# A minibinder on the helical surface of ZapE

The surface we followed was a largely helical patch on the cell division protein ZapE, where hydrophobic side chains lay among charged and polar ones. It was covered by a minibinder of 63 residues.

Target sequence: MESLSESISRLPFGQADKSAEIADRVLGDPLVAKLRERYPELDERVLRLNMNRLYQMTTEYRNCRSCPGLDACPNDLQGHSTGINCEQVNGRWQIHDYKTACTKWTAFEQQERIRRRVTSLYVDEKALGEHYDEEEMLRLDPNRAVAVDRLQEYVQTAIREGLPKRGLYLQGDFGTGKTYMAGYLLQKLAKVGFTGVIVYMPEFVEDAKALMFEPQKLKETITLMKDADLLVFDDIGAENLTPWVRDHVLGAILNHRMNRKPTFYTSNHDLDDLEKHFSFTHKEGEEMHKGQRLMDRVRPFVDVVHVRGRNHRGSRN

Starting binder: MKVKILVKTPKELLEVLKRFREARRKGYVVRNSKGEPLGGEVFFYDEEKKEWIPLMEIEEEKK

Computed backbone of the complex, before any changes:
């Protein structure tokens, strides 16, 4: 950053007049007057020796009064303004400048910190980065009331007592907003420090199948899913599953998480239909047994939450 | 006794849900302004259809 002295020294004619005019304008600024009231020992000589700091403070104060938004912030440090602090060191008054984050910057940093706690795999990250609004969920479909209540209860329990070991199984038909509700849960708990992962199962499973003979390439993703505070399997039951993915990917993740960290699901299937899906619809034999074994890592660790569509209850007499 | 709980806005619905959720957690009965126990079926007003939609049933806490 170029100092006020250096900037003025580059002016052509009238350089001394411009410098004195700028200094007089800064010293006459109401913000400098308030500084002098707070620190009456700051005489004009000390203020003139610190003109660069005063110029920056007064300029940035004006910039913020007409704030053009964070993206277009004209201040030396985006989202910050320059303040002045005065202290006595070894019997001499010294002026120091400091940066103060504005409310827009503070809000931005908080949102980024929350966003970094949530990872989406094959789900649109922009949808998970937006503000979630309970009124909006109910405005779009009031039949969501039971599910919204259960989500709010889960969040409040986690804040009050720590993260439960049981998750939620969001069961409902198309158009009921299950993925949005899972995103709501992840964002609310990310605000209090919990990490979360949401995975769109149909696409994740296709990638896992393609890497069957290169399982090291899956290792980072599987570790992320094992270690997240919350894990959501989105649209489970809709994937084109194979025995290898069931046993060595899903089985490994759920075995690591069961009775340790909550796993959440969104699905069109009830738990019995999900079991049939994991068994490849076999009703006996090895695949049925393996499907049941996987479900033993699901059923005891979820509460089913029914997510209703708009027209389910409209005909009550 | 089954009491109809009528809400017209999402904000009102959220407040009803919050009150009953807290009552369930703390073990008390939600009461109206006259001190009467409140509970039963919740209805939401659908402005497009101009009718009340049943959403859920809230059971009163029992000792």
């Amino acid at each position: 950053m170029e100092s006020l002295s250096e900037s003025i020294s580059r002016l052509p004619f009238g350089q001394a007049d411009k410098s004195a005019e700028i200094a007089d304008r800064v010293l006459g600024d109401p913000l400098v007057a308030k500084l002098r009231e707070r620190y009456p020992e700051l005489d004009e000589r000390v203020l003139r020796l610190n003109m660069n700091r005063l110029y920056q403070m007064t300029t940035e104060y004006r910039n913020c009064r007409s704030c053009p938004g964070l993206d277009a912030c004209p201040n030396d440090l985006q989202g910050h303004s320059t303040g002045i602090n005065c202290e006595q060191v070894n019997g001499r008054w010294q002026i120091h400048d400091y940066k103060t984050a504005c409310t827009k910057w503070t809000a931005f940093e908080q949102q980024e910190r929350i966003r970094r706690r949530v990872t989406s795999l094959y789900v649109d990250e922009k949808a998970l980065g937006e503000h979630y609004d309970e009124e909006e969920m109910l405005r779009l479909d009031p039949n969501r009331a039971v599910a919204v209540d259960r989500l709010q209860e889960y969040v409040q329990t986690a804040i009050r007592e720590g993260l439960p070991k049981r998750g939620l199984y969001l069961q409902g038909d198309f158009g009921t907003g299950k993925t949005y509700m899972a995103g709501y849960l992840l964002q609310k708990l990310a605000k209090v420090g919990f990490t979360g992962v949401i995975v769109y199962m149909p696409e994740f499973v296709e990638d896992a199948k393609a890497l069957m003979f290169e399982p090291q390439k899956l290792k980072e993703t599987i570790t992320l899913m094992k270690d997240a505070d919350l894990l959501v399997f989105d649209d489970i039951g809709a994937e084109n599953l194979t025995p290898w993915v069931r046993d060595h990917v899903l089985g490994a993740i759920l075995n690591h998480r069961m009775n340790r960290k909550p796993t959440f699901y969104t699905s069109n299937h009830d738990l019995d239909d999900l079991e049939k899906h994991f068994s490849f619809t076999h009703k006996e034999g090895e695949e049925m047994h393996k499907g049941q074994r996987l479900m033993d890592r699901v059923r005891p660790f979820v509460d089913v939450v029914h997510v209703r569509g708009r027209n389910h209850r409209g005909s009550r007499n | 006794m089954k009491v109809k709980i009528l809400v017209k806005t999402p904000k009102e619905l959220l407040e009803v849900l919050k009150r009953f959720r807290e009552a369930r957690r703390k073990g008390y009965v939600v009461r109206n302004s006259k001190g009467e126990p409140l509970g039963g079926e919740v209805f939401f007003y659908d402005e497009e259809k101009k009718e009340w939609i049943p959403l859920m049933e809230i059971e009163e806490e029992k000792k």

All structures and binding effects were computed, not measured. Each mutant was built on the best design so far, the baseline, and compared with it.

## The middle of the first helix and the sheet

The first mutant, K2Q/L17Y, was classified as strongly affinity-reducing in the prediction. Binder Leu17, in the first helix, had rested against target Asp149, while Lys2 lay in a loop with no lasting contact. The mutant could not be placed reliably on ZapE. Tyrosine may have been too bulky, but the substitutions were not tested separately.

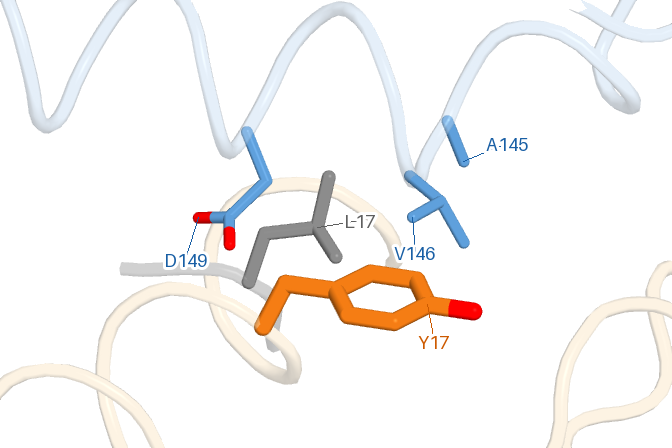
L17Y near target Ala145, Val146 and Asp149, with the old side chain gray, the new one orange and target residues blue. Only one of the repeated predictions is pictured each time, with dashes for its possible hydrogen bonds; a bond that most other predictions lack is treated as absent in the text.

Benchmarked against the baseline, E22K/F44W/L55E ranked far lower for predicted binding. In the binder's sheet, Phe44 and Leu55 had covered target Pro142, with Leu55 also meeting Asn143 and making a backbone hydrogen bond to Arg308. Binder Glu22 had no steady partner. No trustworthy pose emerged, so the cost of burying a glutamate beside proline remained only a plausible explanation.

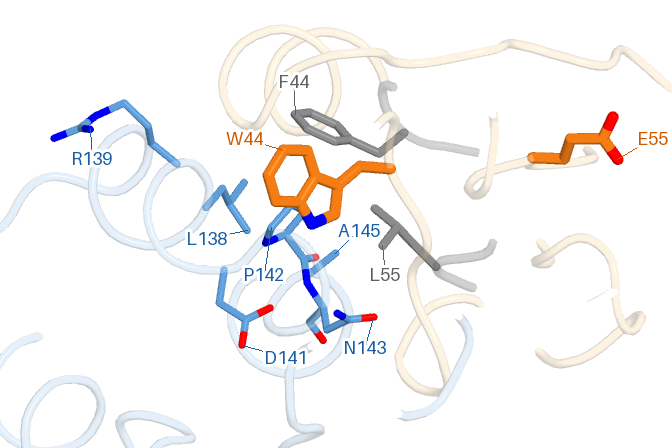
L55E and F44W, laid onto the earlier design's pose, near target Pro142 and Asn143.

The binder with P10R/L14S/F44Y was predicted to underperform the baseline by a wide margin. Its helical Pro10 and Leu14 had both lain against target Glu135 and Leu138. Arg10 now hydrogen-bonded to the target backbone and Ser14 to target Glu134, while Tyr44 stayed on Pro142. Binder Arg21 gained a salt bridge to Glu134 but lost hydrogen bonds to Gln152 and Gln156. The new polar bonds apparently could not replace the original fit.

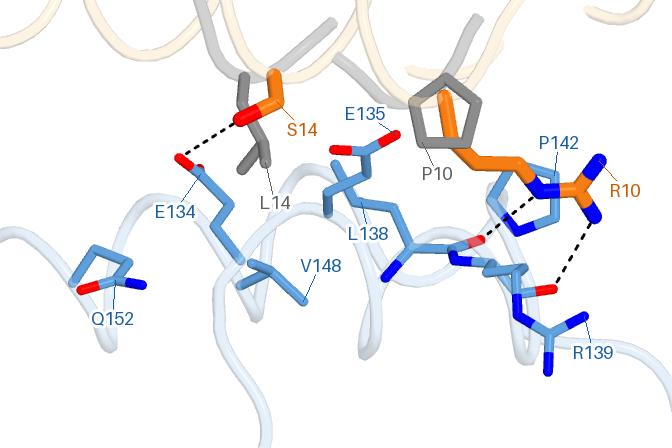
P10R and L14S near target Glu134, Glu135, Leu138 and Arg139.

The modelled interaction with ZapE suffered badly under V7P/L55F/I58P. Of these binder positions, only 55 had steadily touched the target, and no convincing complex was found. Phenylalanine may have crowded target Pro142, or the prolines, which lack a backbone hydrogen-bond donor, may have disrupted the binder's first strand and second helix.

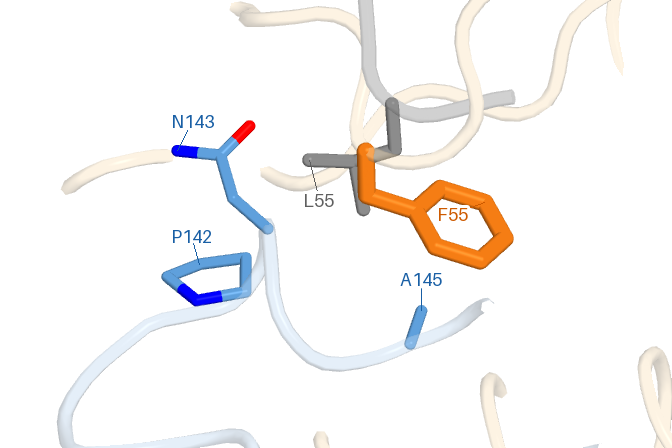
L55F beside target Pro142, Asn143 and Ala145.

In the P10K/E51D mutant, predicted recognition of ZapE was poorer than in the baseline. Binder Lys10 still met target Glu135 and Leu138 but gave up proline's contact with Arg139. Binder position 51 stayed out of contact, and Leu55 lost its backbone bond to target Arg308. A compact, rigid ring probably suited position 10 better than a flexible chain.

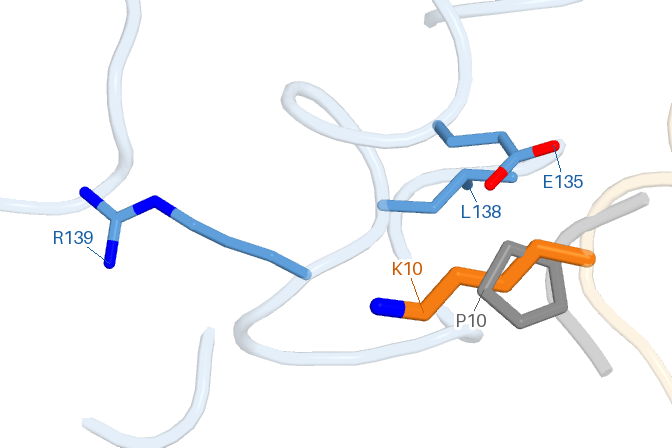
P10K beside target Glu135, Leu138 and Arg139.

## The strands over target Pro142

For F44N/P54N, the computed classification was affinity-neutral. Binder Asn44 only grazed target Pro142, position 54 lost its faint touch on Asn143, and the backbone bond to target Arg308 disappeared again. That suggested that neither the aromatic ring nor this bond was essential. The baseline stayed unchanged.

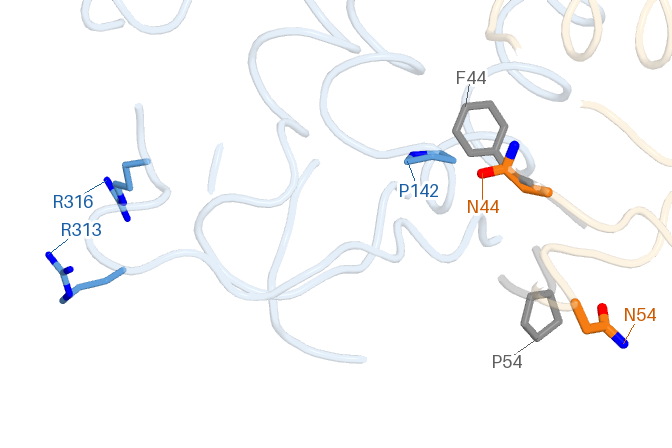
F44N and P54N with target Pro142, Arg313 and Arg316.

Set against the baseline, L55V/E61M ranked higher for predicted binding and was carried forward. Binder Val55 kept leucine's contacts and added target Ala145, while Met61, in the second helix, had no steady partner. Valine's short, branched side chain suits strands and may have seated the sheet more snugly, though removing the glutamate could also have contributed.

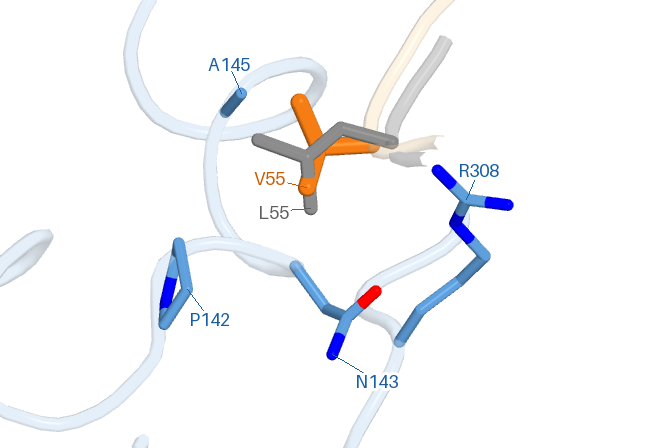
L55V with target Pro142, Asn143, Ala145 and Arg308.

## Around target Ala145, Asp149 and Arg150

The binder with L17Q/G39T was expected to roughly match the baseline and was not kept. Its Gln17 stayed against target Asp149 and added a hydrogen bond to the Ala145 backbone, which leucine's side chain cannot make. Loop position 39 remained out of contact. Binder Met56 reached Asp149, but Arg21 lost its bond to target Gln152 and Val55 left Asn143, so gains and losses may have cancelled.

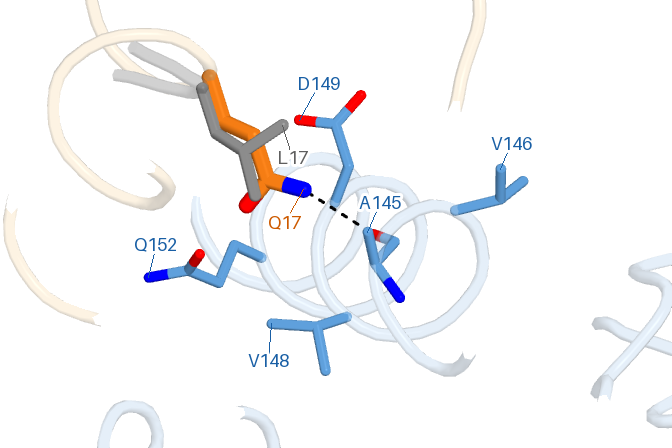
L17Q near target Ala145, Val146 and Asp149.

The predicted interaction benefited from L17Q/E57D/I58L, which became the baseline. The same contacts were traded as in the previous mutant, but binder Met61 now also settled onto target Val146 and Asp149. Neither Asp57 nor Leu58 of the binder steadily touched ZapE, so they may have acted indirectly by positioning the second helix.

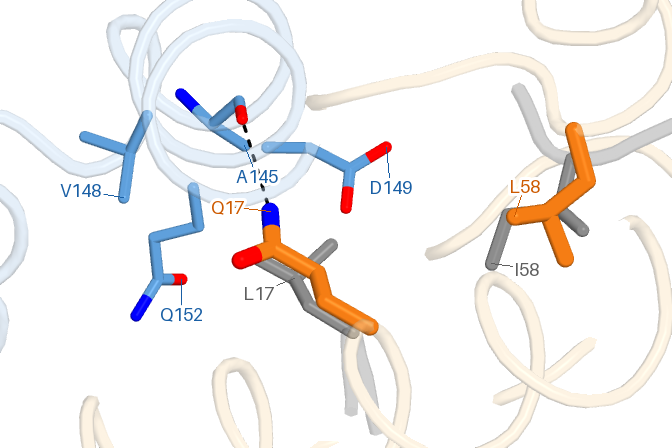
L17Q and I58L with target Ala145, Val148, Asp149 and Gln152.

With E41A/K63R, computed recognition fell below that of the baseline. The binder's terminal Lys63 had formed a salt bridge with target Asp303, whereas Arg63 lay near the equally positive Arg150. Binder Met61 lost its packing against Asp149 and Arg150, and strand position 41 had no partner either way. Exchanging attraction for repulsion was a likely cost.

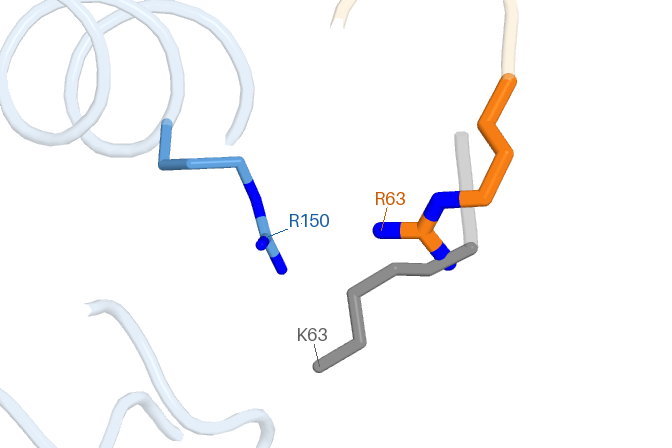
K63R near target Arg150, with the old binder laid onto the new pose.

## The first helix and the loops beyond it

P10E/L14Y was classed as sharply reducing predicted affinity. Both new side chains kept their predecessors' partners, among them target Glu135 and Leu138, but binder Arg21 lost its hydrogen bond to target Gln156. An acid beside Glu135, or a large ring in leucine's place, may have unsettled the helix.

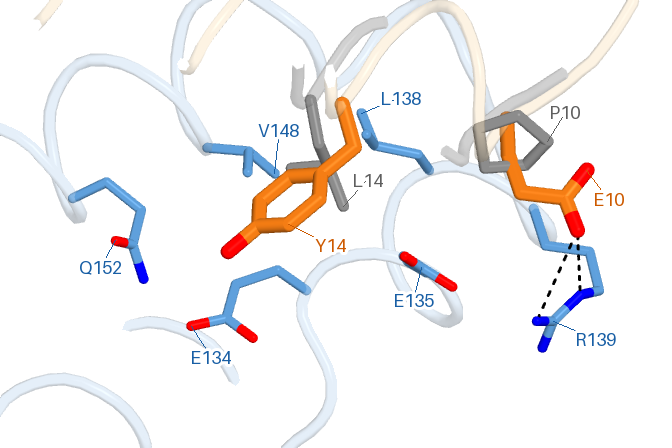
L14Y and P10E near target Glu134, Glu135, Leu138 and Arg139.

Compared with the baseline, F20W/Y28E/W52F ranked about equally for predicted binding and was set aside. These binder positions, in helix, loop and strand respectively, made no lasting target contact before or after, consistent with the neutral result.

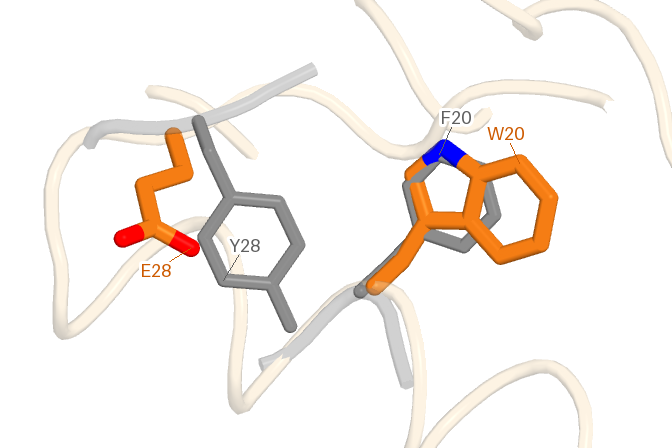
F20W and Y28E, with no target residue close enough to be drawn.

The binder with Y28E/L38I was predicted to outbind the baseline and replaced it. Neither loop position engaged ZapE in either form, and the only contact change was that binder Arg21 stopped packing against target Asp149. The contacts did not explain the gain.

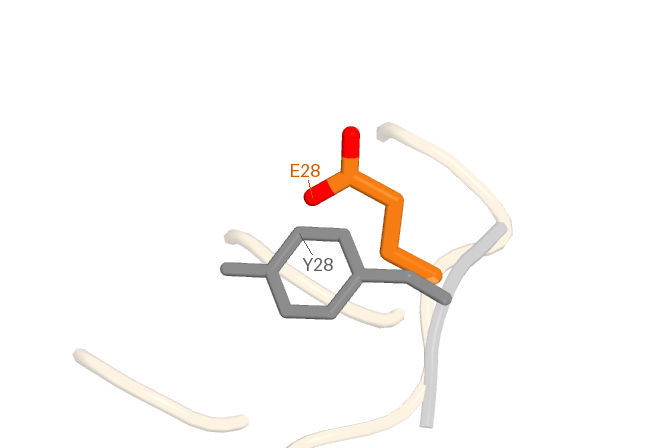
Y28E, with no target residue near enough to show.

## Along the contact face of the first helix

The modelled interaction suffered with Q17G/F44I. Binder Gly17 lost glutamine's hydrogen bond to target Ala145 and only brushed Asp149, while Ile44 still covered Pro142. Binder Met56 left Asp149, and Met61 lost a backbone bond to target Arg150. New contacts from binder Lys11, Leu13 and Arg21 apparently did not compensate.

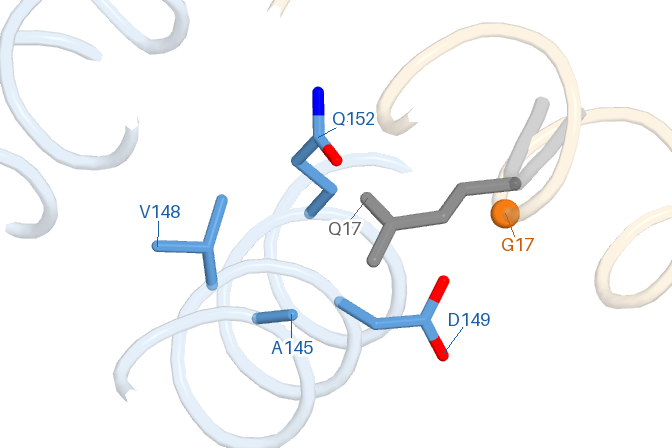
Q17G near target Ala145, Val148, Asp149 and Gln152.

In L13I/M56S, predicted recognition was far poorer than in the baseline. Binder position 13 kept its contact with target Leu138, but where Met56 had spanned target Ala145 and Asp149, serine merely skimmed Val146. The binder shifted, and its Met61 came away from Val146 and Asp149. Losing methionine's long nonpolar chain seemed the likelier cause, although isoleucine is also less suited to a helix than leucine.

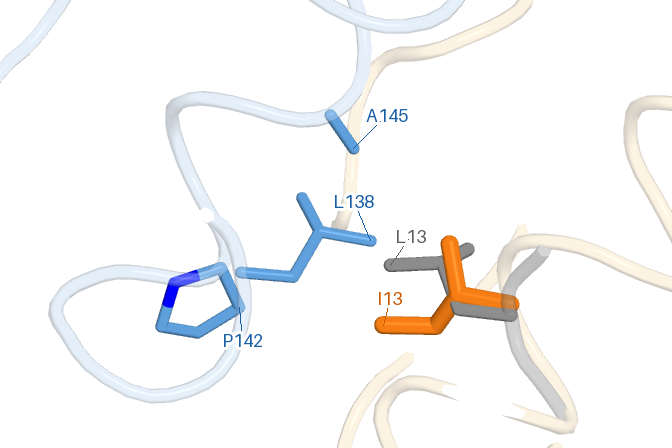
L13I near target Leu138, Pro142 and Ala145.

The prediction classified K11Q/R24L as strongly affinity-reducing. Binder Arg24 had formed salt bridges with target Asp149 and Glu153, despite nearby Arg150, whereas Leu24 found no steady partner. Binder Arg21 and Arg25 lost contacts too. Gln11 turned lysine's faint touch on target Glu135 into a hydrogen bond, but the missing charge pairs probably outweighed it.

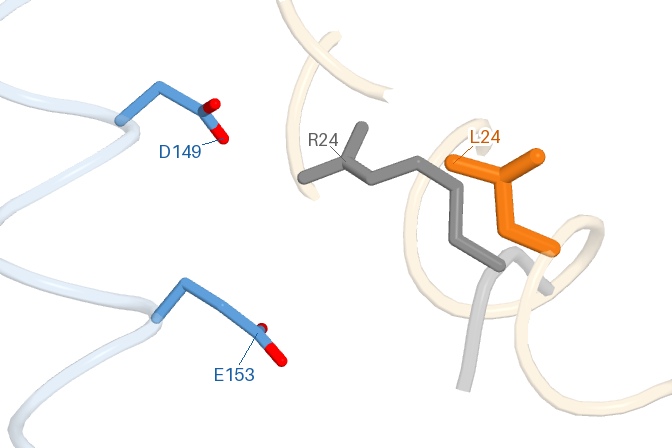
R24L beside target Asp149 and Glu153.

## The interface as a whole

The best design carried L17Q/Y28E/L38I/L55V/E57D/I58L/E61M. Its predicted binding was far better than that of the starting binder, and its interface was modelled with confidence.

Final binder: MKVKILVKTPKELLEVQKRFREARRKGEVVRNSKGEPIGGEVFFYDEEKKEWIPVMDLEEMKK

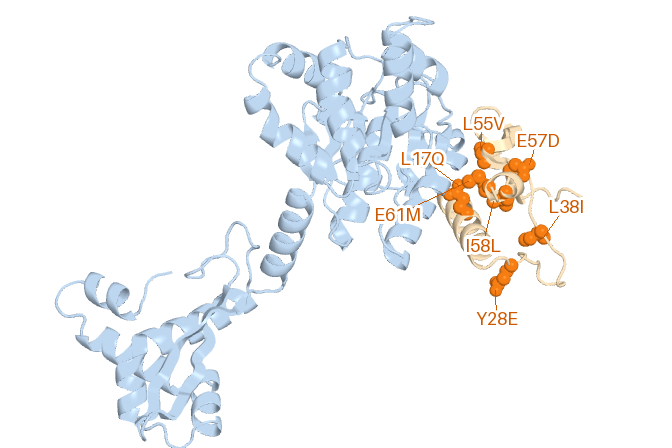
The final complex, with the target pale blue, the binder pale orange and side chains that differ from the start as orange spheres.

So what did ZapE want from a binder? Because substitutions always came in groups, the preferences at single positions remained inferences.

Around target Leu138, the predictions favored nonpolar packing from binder Pro10, Leu13 and Leu14. At binder position 17 they favored a medium-sized side chain, with glutamine able to reach the backbone of target Ala145. Further along, they favored long, positive side chains, with binder Arg21 and Arg24 facing target Asp149 and Glu153. Across target Pro142 to Arg150, the preferred binder residues were a compact Val55 and the flexible, hydrophobic Met56 and Met61, while position 44 could do without its ring.

The changes to avoid, judging by the predictions, were charged replacements for binder Pro10, tyrosine or very small residues at 14 and 17, glutamate or phenylalanine at 55, serine at 56, removal of the charge at 24, and an added positive charge beside target Arg150.